Designing an antibody Fv against a BrnT family toxin

The target is a bacterial BrnT family toxin: MPLYFFHWTEDIIEHLTLNGVSPDDFETVVMDEASEVTTSRSTGRPVRIGFTDDGRLLLCVFDWIDDQETEIEPRTAYEIHA

The starting Fv, numbered sequentially along each of its VH and VL chains, is: VH: QVQLQQSGPRLVRPSQTLSLTCAISGDSISNGKYLWSWIRQSPSRGLEWLGRTYLYGSGSNEYAVSVKSRITVNPDTSRNQFTLQLNSVTPEDTALYYCARSSIKMHPGRLDYWGQGTLVTVSS VL: QSALTQPASVSGSPGQSITISCTGTSSDIGRYNYVTWYQQHPDKAPKVLLYYVSFRQSGVSSRFSGSKSGNTASLTISGLQAEDQADYHCSSAESPNQLVFGGGTKLTVL

Computed backbone of the complex, before any changes:
Amino acid sequence: MPLYFFHWTEDIIEHLTLNGVSPDDFETVVMDEASEVTTSRSTGRPVRIGFTDDGRLLLCVFDWIDDQETEIEPRTAYEIHA
Amino acid sequence: QVQLQQSGPRLVRPSQTLSLTCAISGDSISNGKYLWSWIRQSPSRGLEWLGRTYLYGSGSNEYAVSVKSRITVNPDTSRNQFTLQLNSVTPEDTALYYCARSSIKMHPGRLDYWGQGTLVTVSS
Amino acid sequence: QSALTQPASVSGSPGQSITISCTGTSSDIGRYNYVTWYQQHPDKAPKVLLYYVSFRQSGVSSRFSGSKSGNTASLTISGLQAEDQADYHCSSAESPNQLVFGGGTKLTVL
Repeated sequence: MPLYFFHWTEDIIEHLTLNGVSPDDFETVVMDEASEVTTSRSTGRPVRIGFTDDGRLLLCVFDWIDDQETEIEPRTAYEIHA
Repeated sequence: QVQLQQSGPRLVRPSQTLSLTCAISGDSISNGKYLWSWIRQSPSRGLEWLGRTYLYGSGSNEYAVSVKSRITVNPDTSRNQFTLQLNSVTPEDTALYYCARSSIKMHPGRLDYWGQGTLVTVSS
Repeated sequence: QSALTQPASVSGSPGQSITISCTGTSSDIGRYNYVTWYQQHPDKAPKVLLYYVSFRQSGVSSRFSGSKSGNTASLTISGLQAEDQADYHCSSAESPNQLVFGGGTKLTVL
């Protein structure tokens, strides 16, 4: 799996918690090479879609904060249904 | 249960190469969930992270800037172990050496399983 | 010299709270929240207490808490017990692939 640095802030953790998503869930999906790679139509932000360890399908949205794409700022995430 | 068992010589002469081995049981070194590190501890400098190996995909090694020119960490998947090589040692390399594991999630620096430690003395 | 500065020693009495500081720079503690605290009893390997500034490792008492402000991270131990007498180490990311430690703090419980 790629090794990313995730920049979690209290506001983002709280936002994701309201959606039932933990930092661990988010990192699992984004780091999983089987996750779908796409972009948000509304913002153009990077998106990863994949499964948590407990089988939920998440959509995870973030920003790259470095030119080498090694540091991630999480923005939002939520469960989607197949 | 994961266990890390260290082995290697405890006395090394200046200018020679320090070599230590960390054998892993209860987990696989090629497990893409974990990184495998070497750390040392001395009274004068405390704990120092030396480097780590990560074998998932094409693999990668990273080394502390202070030792980067002298260090190699070698994974061995067939023996489920990894080694430390530190070249051109001086008495300042005298320390208690540890191997340790960390998760790829919420990394770096969460070293949750450690070997028993090996005191290595560098002297004539 | 360690990359992060900790006091060499701290003392407290049973039942009190104590705080151990870990001061770095804008390139490590000031930039990243990858701060880990370890407890080390004599002749033992370090054990994780807290990671990512304030998250408790499984099985660690809620008496241990962590915080960060600017370039300084802090470990607070409340309800101090004799078993808390140990060395305490902090670490931080310094870059995506570099990890640095503090010099360690000896906690004495009087």

Every structure and outcome here reflects a computed view of the interface rather than a laboratory measurement.

VH Met106 hydrogen-bonds through its backbone to target Glu27, and VL Tyr52 rests against target Trp8. What do VH M106F and VL Y52R do together?

Result: The mutant scores below the starting design, which remains the current lead. VH Phe106 has no stable contact, and VL Arg52 only grazes target Trp8 and Pro23. Losing either original interaction could explain the drop.

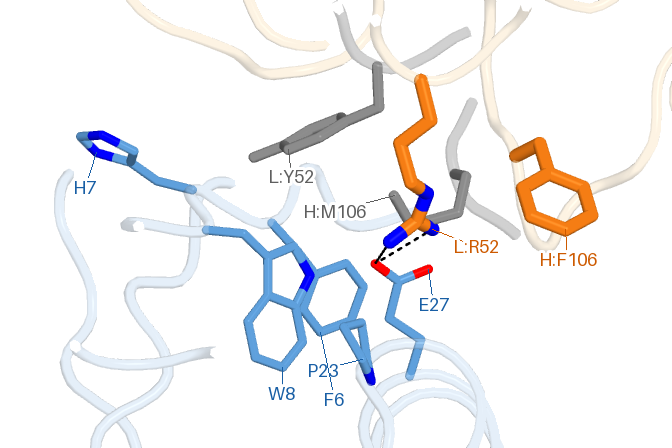
VH M106F and VL Y52R near target Trp8, Pro23 and Glu27, with old side chains gray, new ones orange and target residues blue. Here and below, any dashes link polar atoms that lie close in one sampled model; the text follows the consensus of the predictions, so the two can differ.

In CDR-H3, VH Ile104 lies against target Met1, Leu3 and Met31. What if VH I104V shortens it, while VH M106G removes the side chain at the position bonded to target Glu27?

Result: Predicted affinity increases greatly, and this becomes the current lead. Both positions keep their contacts, and VH Arg110 gains a salt bridge to target Asp24. Smaller residues may let the loop settle better, though neither mutation can be credited alone.

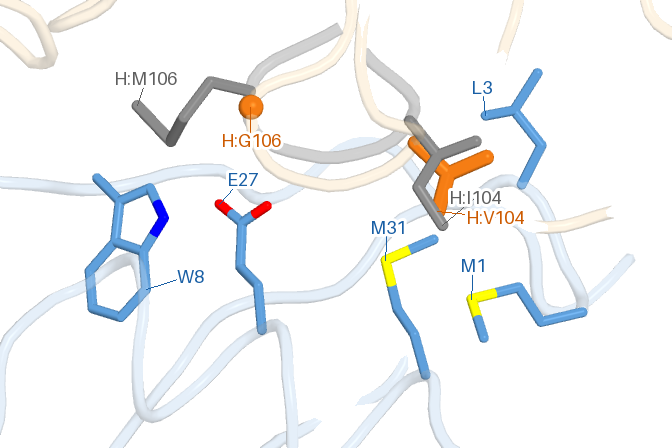
VH I104V and M106G with target Met1, Leu3, Glu27 and Met31.

VH Val104 now meets target Met1, Leu3 and Met31, while VL Phe55 covers target Ile13 and Pro23. How do the positive charges of VH V104K and VL F55R fare?

Result: The mutant scores far below the current lead. No reliable pose emerges, so new contacts cannot be read, but charges are plausibly costly against these nonpolar patches.

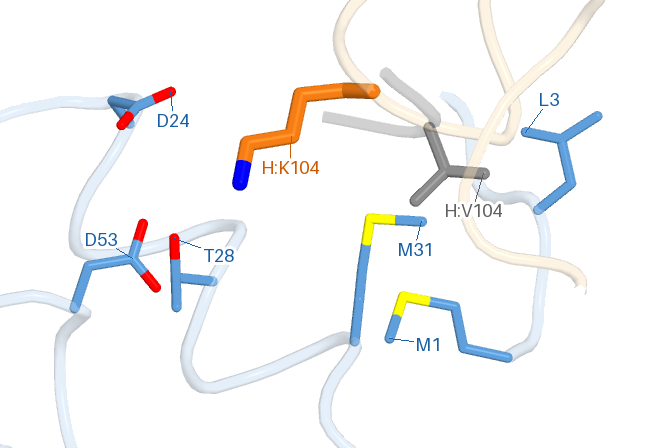
VH V104K, overlaid on the current lead's pose, near target Met1, Leu3 and Met31.

VL Tyr52 contacts target Trp8 and Pro23 and hydrogen-bonds to Glu27, and VL Pro96 touches target Phe5. What follows from VL Y52V with VL P96F?

Result: The pair is predicted to impair binding severely. VL Phe96 reaches target Leu3, Tyr4 and Phe5, but VL Val52 merely brushes target Ile13. The added packing apparently cannot replace the tyrosine's ring and hydroxyl.

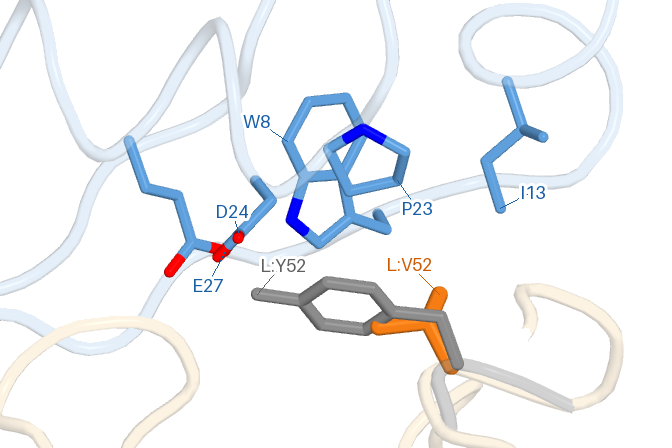
VL Y52V with target Trp8, Ile13, Pro23 and Glu27.

VH Tyr56 lies against target Met1 and Glu33, hydrogen-bonding to the latter, and VH His107 touches target Leu3. Do VH Y56K and H107D suit these sites?

Result: Predicted affinity is much lower. The pose shifts, VH Lys56 scarcely reaches target Met1, and VH Asp107 holds no contact. Both rings may have supplied packing that these charged replacements lack.

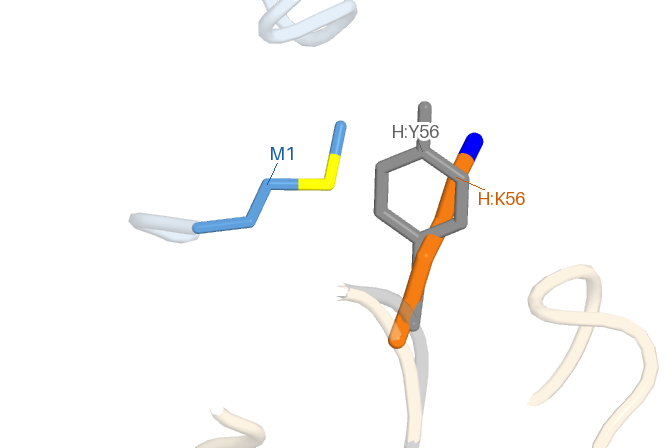
VH Y56K near target Met1, with the earlier binder overlaid on the new pose.

VH Gly106 makes the backbone bond to target Glu27, whereas VL Glu94 has no lasting contact. What should we expect of VH G106I with VL E94A?

Result: They are predicted to be strongly deleterious. VH Ile106 loses the bond and only skims target Glu27, while VL Ala94 stays unengaged. A branched side chain may disturb the loop's close approach.

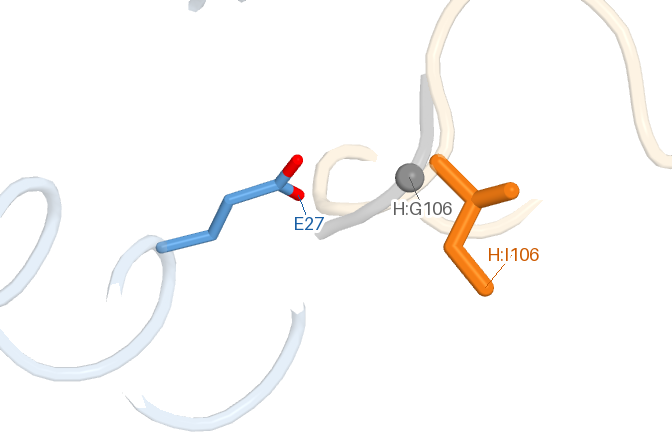
VH G106I beside target Glu27.

VH Gly32 just grazes target Met1, and VH Val104 sits against target Met1, Leu3 and Met31. What happens when VH G32S accompanies VH V104K?

Result: Predicted affinity decreases sharply. VH Lys104 keeps target Leu3 and Met31 but loses Met1, and VH Ser32 makes no stable contact. Both mutants with this lysine fare badly, suggesting a nonpolar preference, although neither isolates it.

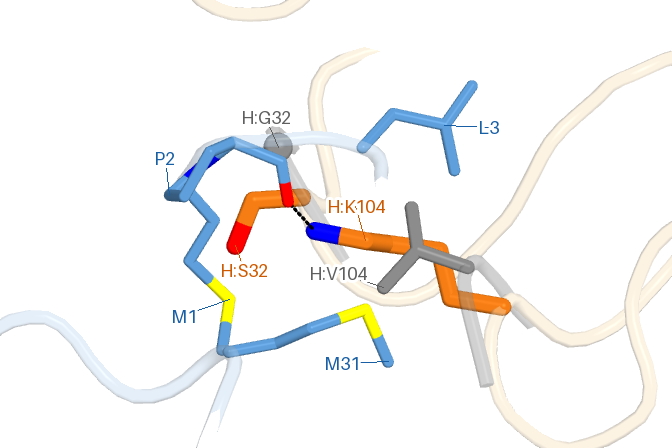
VH G32S and V104K with target Met1, Pro2, Leu3 and Met31.

VH Leu111 has no persistent target contact. How does VH L111F combine with VH G106I, which replaces the glycine bonded to target Glu27?

Result: This mutant scores below the current lead. VH Ile106 leans on target Asp24 without the Glu27 bond, and VH Phe111 finds no partner. The missing bond is again a plausible cause.

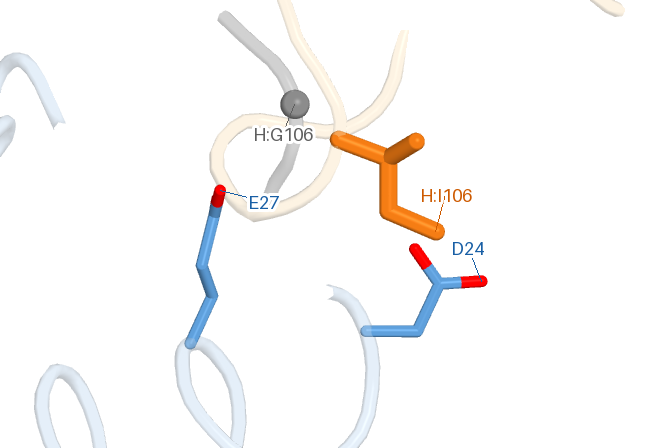
VH G106I with target Asp24 and Glu27.

VH Lys105 lies along target Glu27 and Thr28, hydrogen-bonds to Thr28 and forms a salt bridge with Asp53. What if VH K105Y and G106H put rings here and at the adjacent Glu27-bonding position?

Result: Predicted affinity is lower. VH Tyr105 spreads over target Met1, Glu27, Thr28 and Met31, and VH His106 hydrogen-bonds to target Asp24. The salt bridges to target Asp53 and Asp24 disappear, however, which probably matters more on this acidic surface.

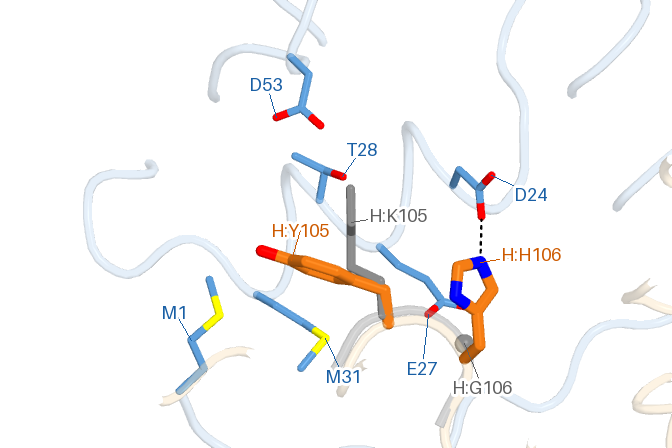
VH K105Y and G106H with target Asp24, Glu27, Thr28 and Asp53.

VH His107 rests on target Leu3, and VL Phe55 on target Ile13 and Pro23. Which way do VH H107R and VL F55L move the prediction?

Result: They are predicted to improve binding, and both enter the current lead. VH Arg107 still touches target Leu3 and adds hydrogen bonds to the backbone of Leu3 and Tyr4, while VL Leu55 retains only target Pro23. Arginine's reach and hydrogen-bond donors are the likelier source of the gain.

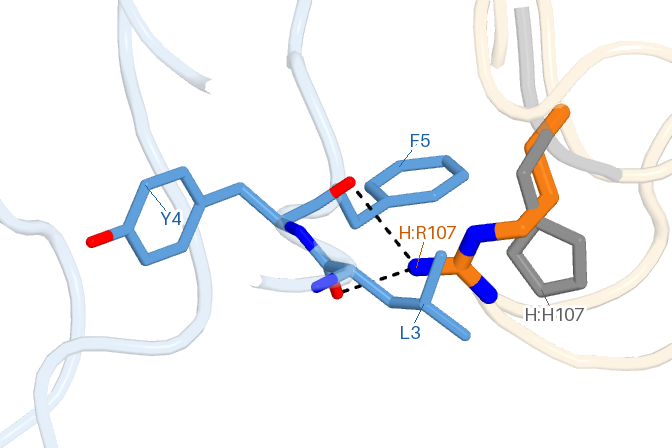
VH H107R with target Leu3, Tyr4 and Phe5.

VH Leu35 now only brushes target Leu3, while VH Tyr56 contacts target Met1 and hydrogen-bonds to Glu33. What comes of VH L35D with VH Y56L?

Result: The mutant scores far below the current lead. Neither new residue holds a contact, the pose moves, and VH Tyr54 loses its bond to the target Met1 backbone. Adding a charge near target Leu3 and removing a ring may unsettle the grip on the target's N-terminus.

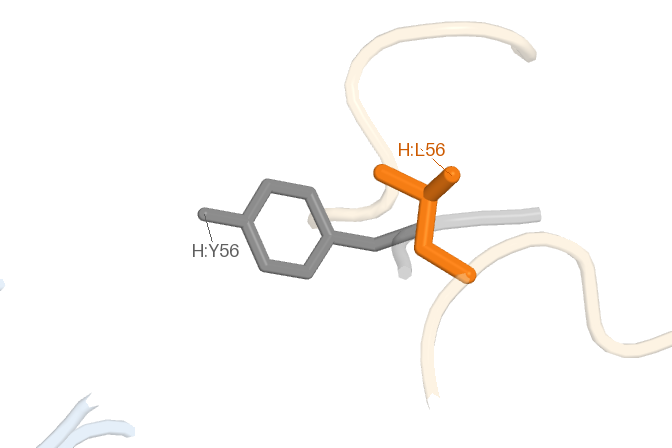
VH Y56L, with the earlier binder overlaid on the new pose and no target residue near enough to draw.

VH Leu55 makes no stable contact, and VL Leu55 touches target Pro23. What if both become aromatic, through VH L55Y and the reversion VL L55F?

Result: Predicted affinity is higher, making this the current lead. VL Phe55 again spans target Ile13 and Pro23, which may explain the gain. VH Tyr55 has no lasting contact, though an indirect contribution is possible.

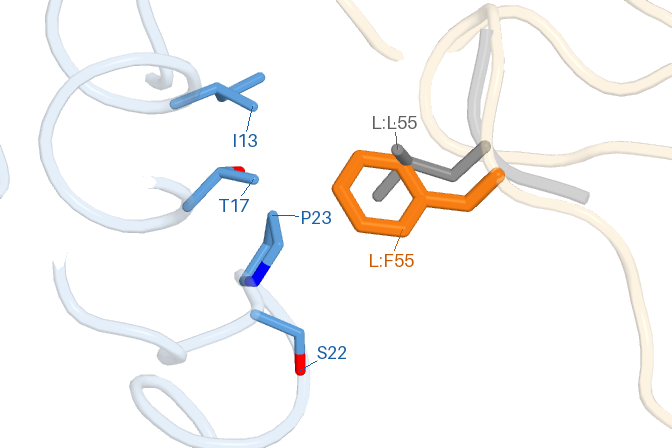
VL L55F with target Ile13, Thr17, Ser22 and Pro23.

VL Asn33 hydrogen-bonds to the backbone of target Trp8, and VH Gly106 still bonds to target Glu27. How do VL N33F and VH G106N compare?

Result: The pair is predicted to be deleterious. VL Phe33 trades its bond for packing against target Trp8, Thr9, Glu10 and Ile13. VH Asn106 keeps the backbone bond, but VH Arg110 and VL Tyr52 lose their links to target Asp24. These polar losses seem to outweigh the broader packing.

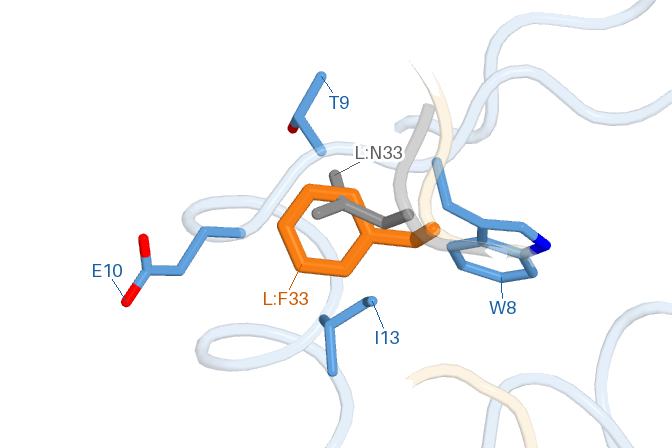
VL N33F with target Trp8, Thr9, Glu10 and Ile13.

VL Tyr34 nestles against target Phe5, Phe6 and Trp8, hydrogen-bonding to the Phe6 backbone and to Glu27. VH Pro108 lightly touches target Phe5. What do VL Y34L and VH P108I bring?

Result: Predicted affinity decreases greatly. VH Ile108 presses on target Phe5, but VL Leu34 keeps only that same residue, and VH Gly106 loses its bond to target Glu27. The tyrosine probably ties the target's aromatic stretch and acidic helix together as leucine cannot.

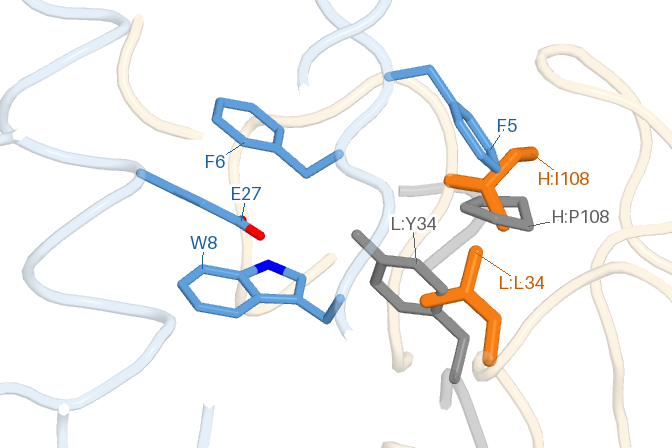
VL Y34L and VH P108I with target Phe5, Phe6, Trp8 and Glu27.

VH Leu35 scarcely reaches target Leu3, while VL Phe55 covers target Ile13 and Pro23. What if they exchange side chains, as VH L35F and VL F55L?

Result: The exchange is predicted to be neutral, and the current lead stays. VH Phe35 settles against target Leu3 while VL Leu55 gives up target Ile13, so gain and loss may cancel.

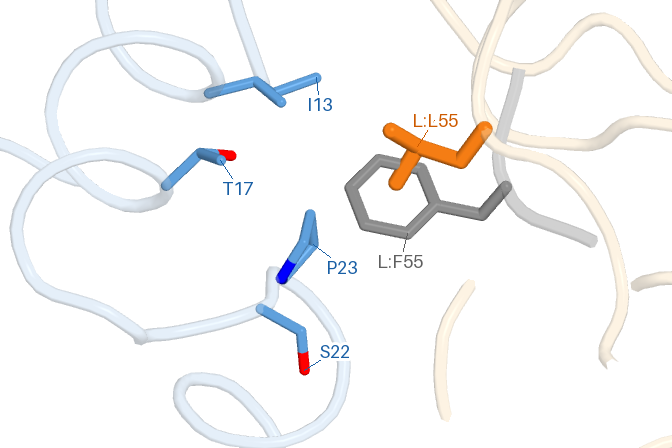
VL F55L with target Ile13, Thr17, Ser22 and Pro23.

VH Arg110 forms a salt bridge with target Asp24, near the bond from VH Gly106 to target Glu27. How does glutamine serve at both, in VH G106Q and R110Q?

Result: The mutations are predicted to impair binding greatly. VH Gln106 preserves the backbone bond, but VH Gln110 disengages, and VL Tyr34 and VL Tyr52 lose bonds to target Glu27 and Asp24, respectively. Although VH Lys105 picks up target Asp24, lost charge and added bulk may both disturb this network.

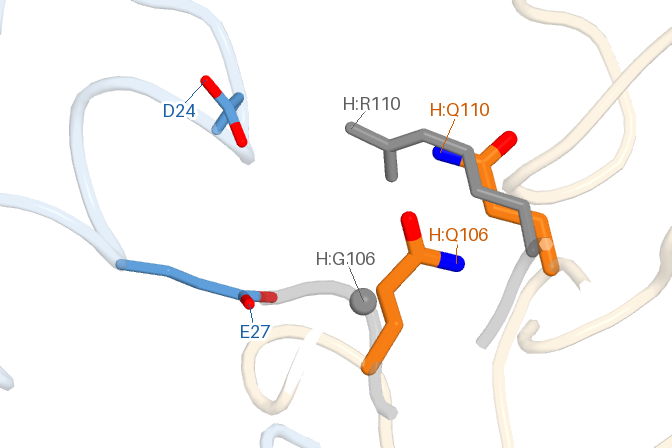
VH G106Q and R110Q with target Asp24 and Glu27.

The best design overall carries VH L55Y, I104V, M106G and H107R, with VL back at its starting sequence. It scores far above the start and has a confidently predicted interface: VH: QVQLQQSGPRLVRPSQTLSLTCAISGDSISNGKYLWSWIRQSPSRGLEWLGRTYYYGSGSNEYAVSVKSRITVNPDTSRNQFTLQLNSVTPEDTALYYCARSSVKGRPGRLDYWGQGTLVTVSS VL: QSALTQPASVSGSPGQSITISCTGTSSDIGRYNYVTWYQQHPDKAPKVLLYYVSFRQSGVSSRFSGSKSGNTASLTISGLQAEDQADYHCSSAESPNQLVFGGGTKLTVL

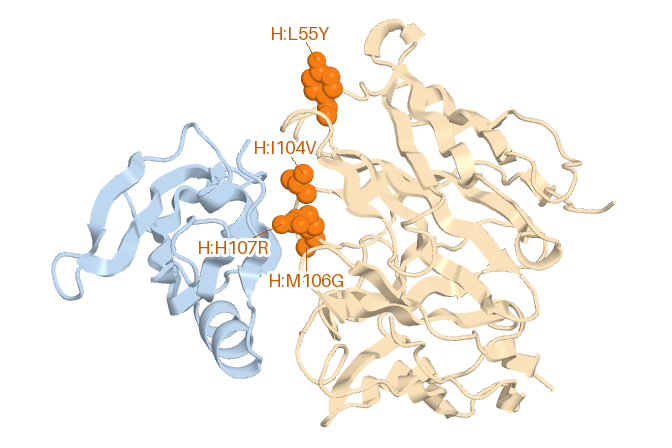
The final complex, with the target pale blue, the binder pale orange and side chains that differ from the start as orange spheres.

What, then, does this target want? On its acidic face, the predictions favor positive side chains, with VH Lys105 meeting target Asp53 and VH Arg110 meeting target Asp24. Glycine is preferred at VH 106, whose backbone bonds to target Glu27. Toward the target's N-terminus, they favor small, nonpolar VH Val104 against target Leu3 and Met31, with VH Arg107, VH Tyr54 and VL Asn33 bonding to the target's backbone. Aromatic rings carry much of the rest: VL Tyr34 and VL Tyr52 both pack and hydrogen-bond, and VL Phe55 covers target Ile13 and Pro23.

The predictions disfavor bulk at VH 106, charge at VH 35 or 104, replacing VH Tyr56, VL Tyr34 or VL Tyr52, and trading salt bridges or hydrogen bonds for extra packing. Because the mutations all come in pairs, each single-position preference remains an inference.